Minibinder mutations against a Methylophilus phospholipid:lipid A palmitoyltransferase

The target is phospholipid:lipid A palmitoyltransferase from an unclassified Methylophilus.

Target sequence: MKIYALIFITTFSLHAIAEPAGVETSAPDRLTDQTPRPETHDSWYGMLKNHLKDVWQKSDQTDLYVPLVTYHNRSMYSKEKIDSFNERPWGLGIGKSYRDANSNWDGYYVMAFKDSHDDWEPIIGYGHVKNLLGQASGLNAGLGLTAGFTARSDYNYKPLPVLLPIAAVGYDKVILNATYVPGTKGNGNVLFMWSTVAF

Starting binder sequence: SEEEKRLLIKTFKMLMLMMILQNQFLDDPDNESVRNAMAEAIGDPDVDPDDKEGLYKKFMEKKEEILELYFYLLFSN

The predicted pose of the binder on its target:
Amino acid sequence: MKIYALIFITTFSLHAIAEPAGVETSAPDRLTDQTPRPETHDSWYGMLKNHLKDVWQKSDQTDLYVPLVTYHNRSMYSKEKIDSFNERPWGLGIGKSYRDANSNWDGYYVMAFKDSHDDWEPIIGYGHVKNLLGQASGLNAGLGLTAGFTARSDYNYKPLPVLLPIAAVGYDKVILNATYVPGTKGNGNVLFMWSTVAF
Amino acid sequence: SEEEKRLLIKTFKMLMLMMILQNQFLDDPDNESVRNAMAEAIGDPDVDPDDKEGLYKKFMEKKEEILELYFYLLFSN
């Protein structure tokens, strides 16, 4: 089964948090070498903890989450399989968030939506988007991640950890977000898009 | 900084590629093109792409390093 493809990023959480990965000889290694190890008080784990505290304490806006599209990669599935998928993820979510002085976005949320099999999928989580272009007022763009827990009917609603990368483009109070979940035949390979509207 | 933003984008692209390669390998480990791409992504010339277990182990170690860097870049200023 290809469930590990969907959990692909989320299985890093225990190992990556507890210990930096093995050696790397590229430019990223040099920046990673400057990162405190997980066992120290100044580790990136500590930075994550501070961000989680900050989003709880500093959130000054409420966000409506609107799922928009679940688009399955046509080159990875037969037409018959594609026709069986739900690509309209009806649902809603709500959360709290804030933007810092550099227009980075932090938030926490709860959402429920119709998944690819037209079953309700709840999710609760945290998101962080680092701003790369523009600023919160006006056009902006960034990259980030969301981490949390979901439950799916095809896994008997057992809690399933989720860690997904995010690409985001926003204008003022509206953000269009996208992630792509790589997978194998019959599972994954999905472009999922959602919008947030702050008020 | 602009250098950090450029590195974040590069790291994101590498992470997406490695996730795709991992899934392709697990679906068909006999695919030589996938194994060669995995070896290239690892960047260690001593990696043997025909040693499927060794390749996968080193690939997952490298992917964890890339993910750690992505995480660091996202949360640092």

All structures and binding effects described here are computed predictions, not measurements.

1. With I20F, the binder is predicted to bind the target about as before. Neither isoleucine nor the larger phenylalanine makes a steady target contact from this spot in binder helix 1, so the ring seems to add nothing, although the binding pose moves. The starting design remains the running best.

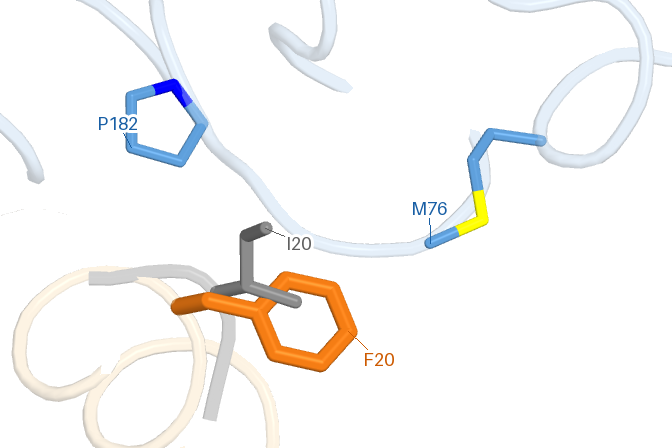
I20F near target M76 and P182, with the old side chain in gray, the new one in orange and target residues in blue. Throughout, dashed lines are the polar contacts of just the one model drawn; the text follows the consensus of the predictions, so the two can differ.

2. The predicted effect of E65Q is that the binder binds much as it did. E65, in binder helix 3, lies near the like-charged target D29. Neutral glutamine removes that pairing and finds no lasting partner, which suggests the repulsion costs little. The mutation is not kept.

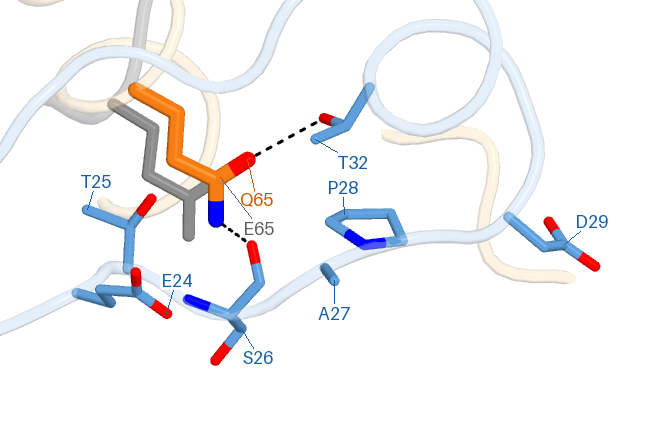
E65Q with target residues E24 to D29 and T32.

3. In the L74T variant, the binder's predicted hold on the target is weaker. L74, in helix 3, packs against target strand residues G144 and L145 and hydrogen bonds through its backbone to target H128. The shorter, polar threonine only rests against H128.

As the pose shifts, binder Y70 loses its hydrogen bond to the target G144 backbone, binder L73 loses its backbone bond to target K130, and binder F71 leaves target L145. New contacts from binder E64 to target H41 and binder Y70 to target L145 apparently fall short of compensating. Leucine probably seats this whole stretch, and it stays.

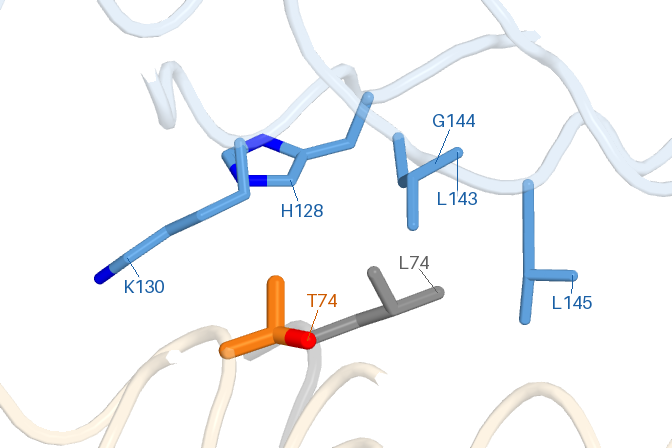
L74T with target H128, K130, L143, G144 and L145.

4. With D27N, the binder is expected to bind about as avidly as the running best. D27, in helix 1, touches target loop residue T184. Asparagine keeps that contact, reaches target M76 and K185, and hydrogen bonds to the K185 backbone, which its amide can do as a donor. These additions bring no clear benefit, and the mutation is dropped.

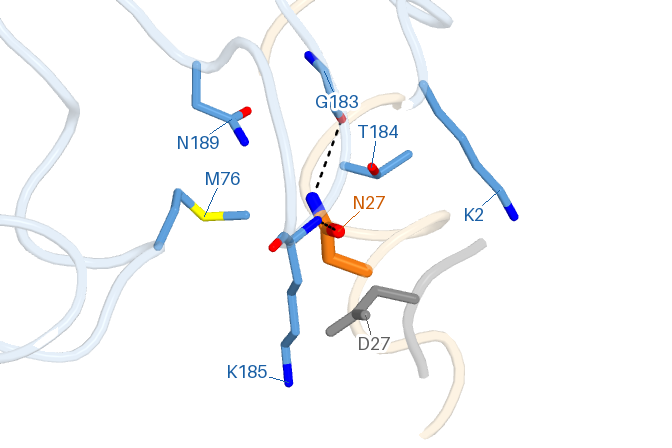
D27N with target M76, G183, T184, K185 and N189.

5. The prediction for F71W is that it makes the binder bind worse. In helix 3, phenylalanine and tryptophan both lie against target W44, L48 and L145. The shifted pose even adds a hydrogen bond from binder K62 to target T32, and packing of binder Y72 on target W44. The contacts do not explain the loss, though the larger ring may be hard to accommodate. The running best is unchanged.

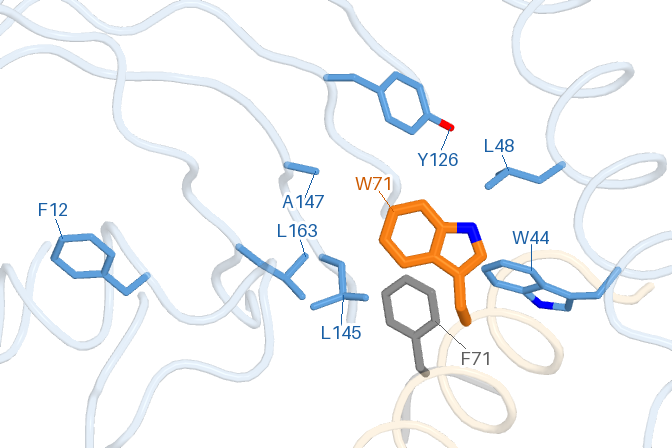
F71W with target W44, L48, Y126, L145 and L163.

6. In the N23Q variant, the modelled hold on the target is essentially unchanged. Binder N23, in helix 1, sits against target loop residue G183, and glutamine does the same. Lengthening the amide side chain yields no new interaction, and the candidate is set aside.

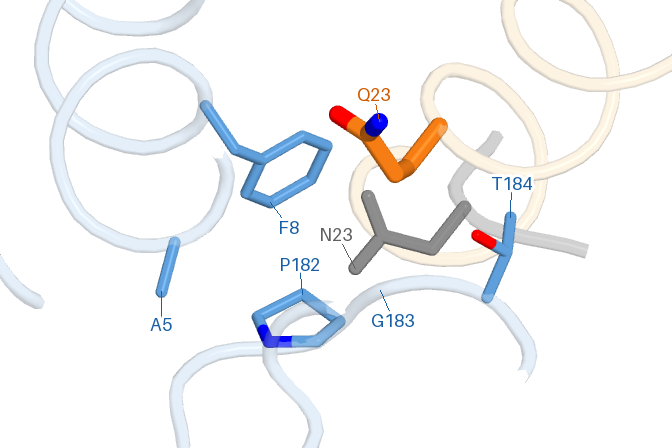
N23Q with target P182, G183 and T184.

7. With L8I, predicted binding stays about the same. Both isomers pack from helix 1 against target strand residues K130 and L132, so this patch seems to accept either shape. Binder E4 gains a salt bridge to target K130 and binder E68 a hydrogen bond to target H41, without evident advantage. Leucine is retained.

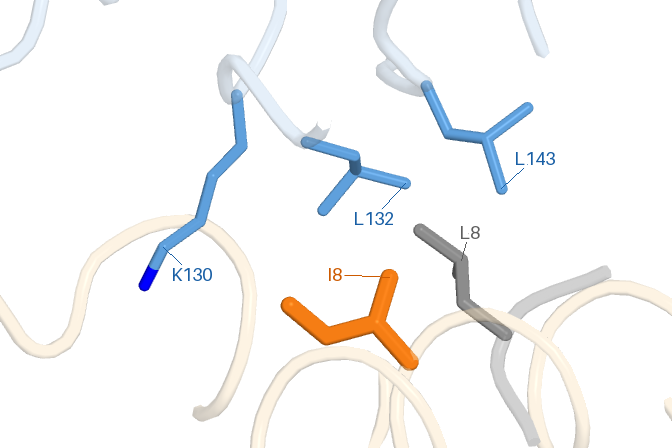
L8I with target K130, L132 and L143.

8. F75W is predicted to make the binder bind the target less well. F75, at the end of helix 3, nestles among target M47, L48, H51, Y126 and H128, with a backbone hydrogen bond to H51. Tryptophan trades M47 for target L145 and forms hydrogen bonds to H51 and Y126, but the original backbone bond is gone. The site may fit the smaller ring better, even though the indole finds polar partners. F75 stays.

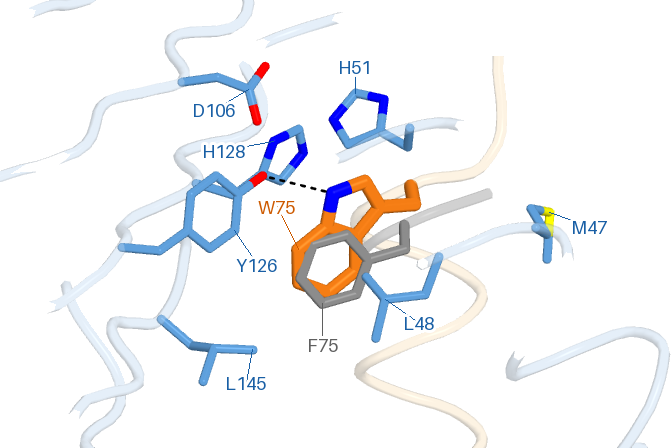
F75W with target M47, L48, H51, Y126, H128 and L145.

9. In the L67I variant, the computed hold on the target is much the same. L67, in binder helix 3, has no steady contact, whereas isoleucine touches the target's F12. Meanwhile the binder's own F12 comes away from target P165. The gain and loss may offset each other, and the mutation is not adopted.

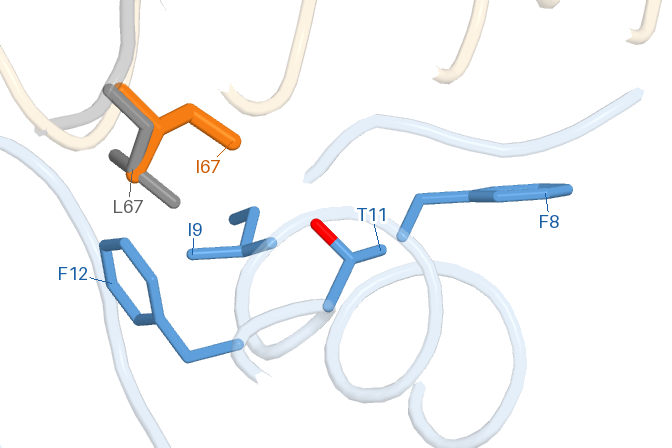
L67I with target F8, I9, T11 and F12.

10. With E65V, the binder is expected to bind much as before. Valine, like glutamine, removes the negative charge near target D29 without forming a stable contact. Since neither a polar nor a hydrophobic replacement helps, this helix 3 position seems to matter little. The running best keeps E65.

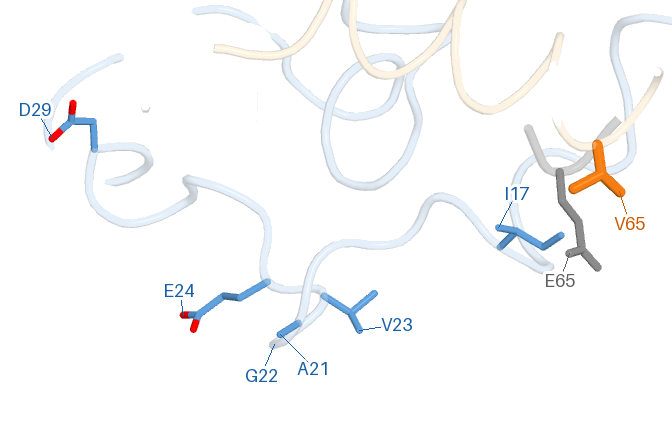
E65V with target A21, G22, V23, E24 and D29.

11. The prediction for E61T is that the binder binds no differently to any clear degree. Neither glutamate nor threonine engages the target from this part of helix 3, which probably explains why losing the charge has so little effect. The mutation is not carried forward.

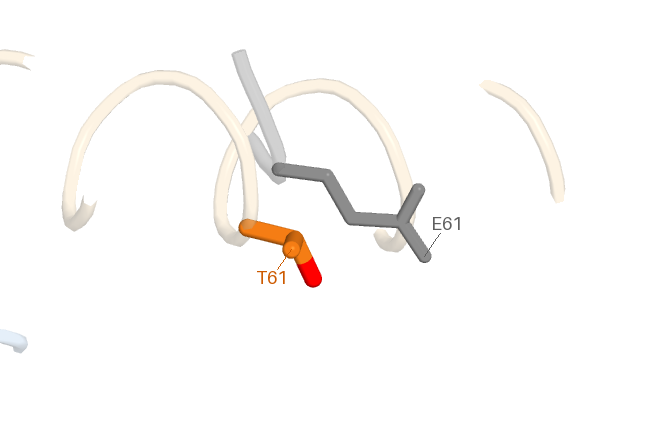
E61T, with no target residue close enough to be drawn.

12. In the I20V variant, the predicted hold is about level with the running best. Valine, like isoleucine and phenylalanine, has no consistent target partner at this helix 1 position. Elsewhere, binder Y72 gains target W44 while binder F12 loses target P165. Side-chain size seems unimportant here over the range tried, and I20 remains.

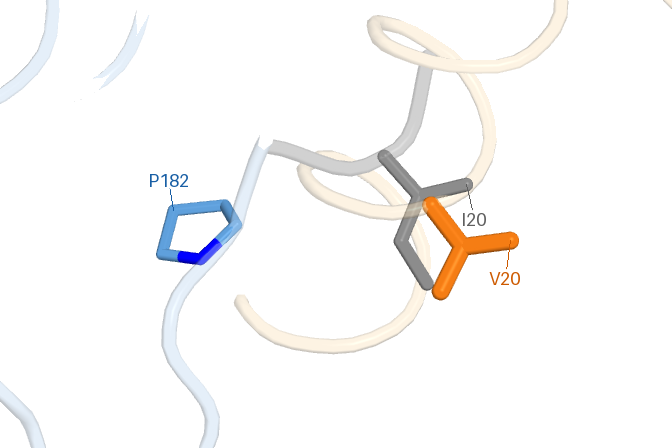
I20V with target P182.

13. With L69K, the binder is predicted to bind about as avidly as before. L69, in helix 3, packs against target L31, and the charged lysine gives up that contact without making another. This hydrophobic pairing therefore looks dispensable. The candidate does not replace the running best.

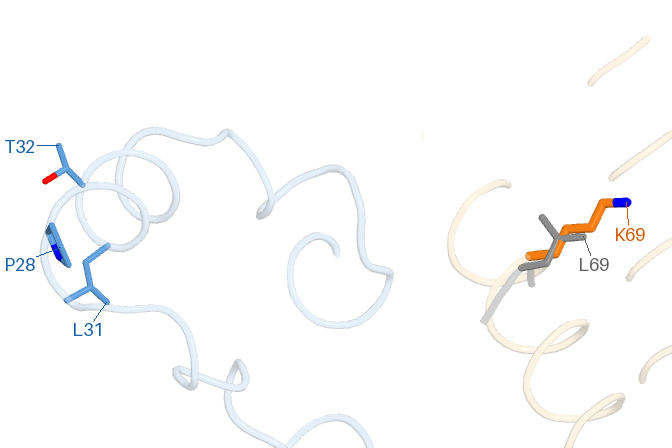
L69K with target P28, L31 and T32.

14. M16W leaves the computed binding much as it was. M16, in helix 1, lies against target strand residues P165 and Y180. Tryptophan keeps Y180 but loses P165, which binder Y70 picks up in the shifted pose. The patch stays covered, which may be why little changes. Methionine is kept.

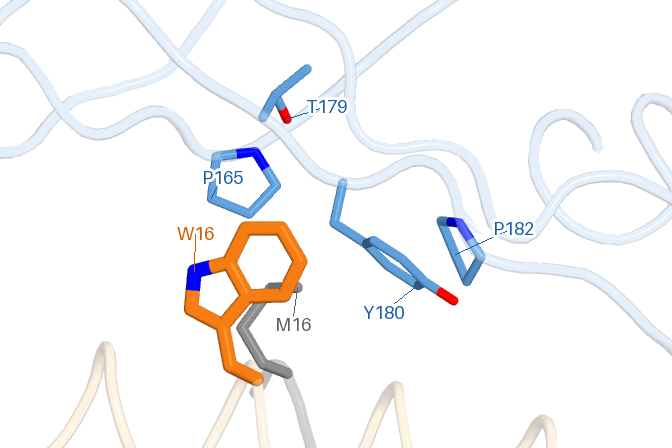
M16W with target P165, T179, Y180 and P182.

15. In the N23S variant, the binder's predicted hold on the target is stronger. Where asparagine only rests against target G183, serine hydrogen bonds to that residue's backbone, and the pose adjusts. A short hydroxyl side chain plausibly lets helix 1 meet the loop at a geometry that neither asparagine nor glutamine achieves. This candidate becomes the running best.

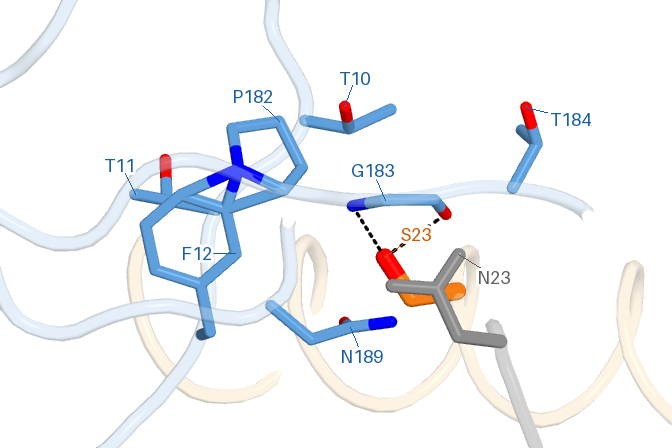
N23S with target P182, G183, T184 and N189.

16. With F71V added to N23S, the binder is predicted to bind the target more avidly. In the running best, binder F71 touches target W44, L145 and L163, while valine keeps only W44. The pose shifts, with binder Y70 taking up target L145 and binder F75 leaving target M47. Lost contacts alone would not suggest a gain. Given that tryptophan fares worse here, a smaller side chain may let helix 3 settle more comfortably against the target. The mutation is kept.

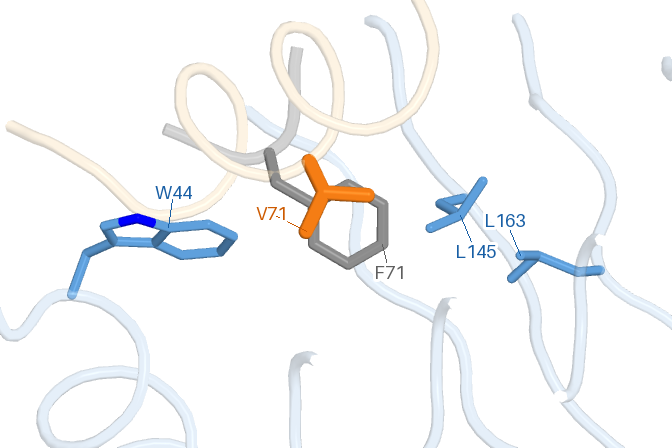
F71V with target W44, L145 and L163.

The overall best design is N23S + F71V. It is predicted to bind far better than the starting design, and its interface is modelled with confidence.

Final binder sequence: SEEEKRLLIKTFKMLMLMMILQSQFLDDPDNESVRNAMAEAIGDPDVDPDDKEGLYKKFMEKKEEILELYVYLLFSN

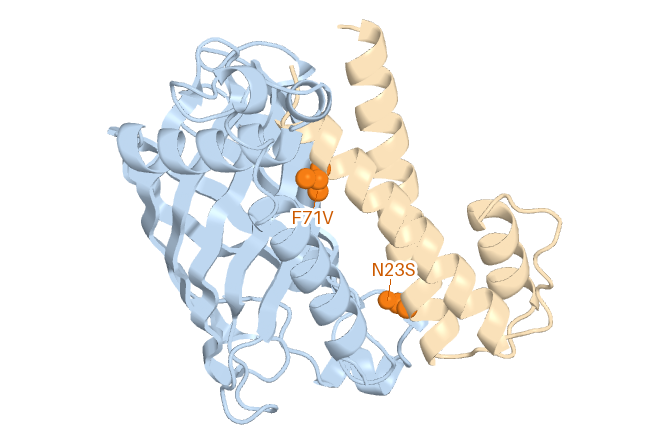
The final complex, with the target in pale blue, the binder in pale orange and the side chains that differ from the start as orange spheres.

The predictions favor a largely hydrophobic interface built from binder helices 1 and 3. In helix 1, K5, L8 and I9 cover target L132, while F12, L15, M16 and M19 gather around target P165, with M16 and I20 against target Y180. Many of these positions are untested, but isoleucine at 8 and tryptophan at 16 are tolerated. Position 23 favors a small hydrogen-bonding side chain over an amide: in the final model, serine bonds to both the target G183 backbone and target N189.

In helix 3, the models favor leucine at 74 against target G144 and L145, phenylalanine at 75 among target L48, H51, Y126 and H128, and a compact hydrophobic residue such as valine at 71 beside target W44. Hydrogen bonds secure this end, from binder Y70 to the target G144 backbone, and from the binder backbone at L73, L74 and S76 to target K130 and H128.

The predictions argue against tryptophan at binder positions 71 and 75, and against shortening L74 to a polar threonine. The mutations tried at 20, 27, 61, 65, 67 and 69 offer no clear advantage. Overall, the models appear to reward a good fit at the central positions more than added bulk or extra contacts.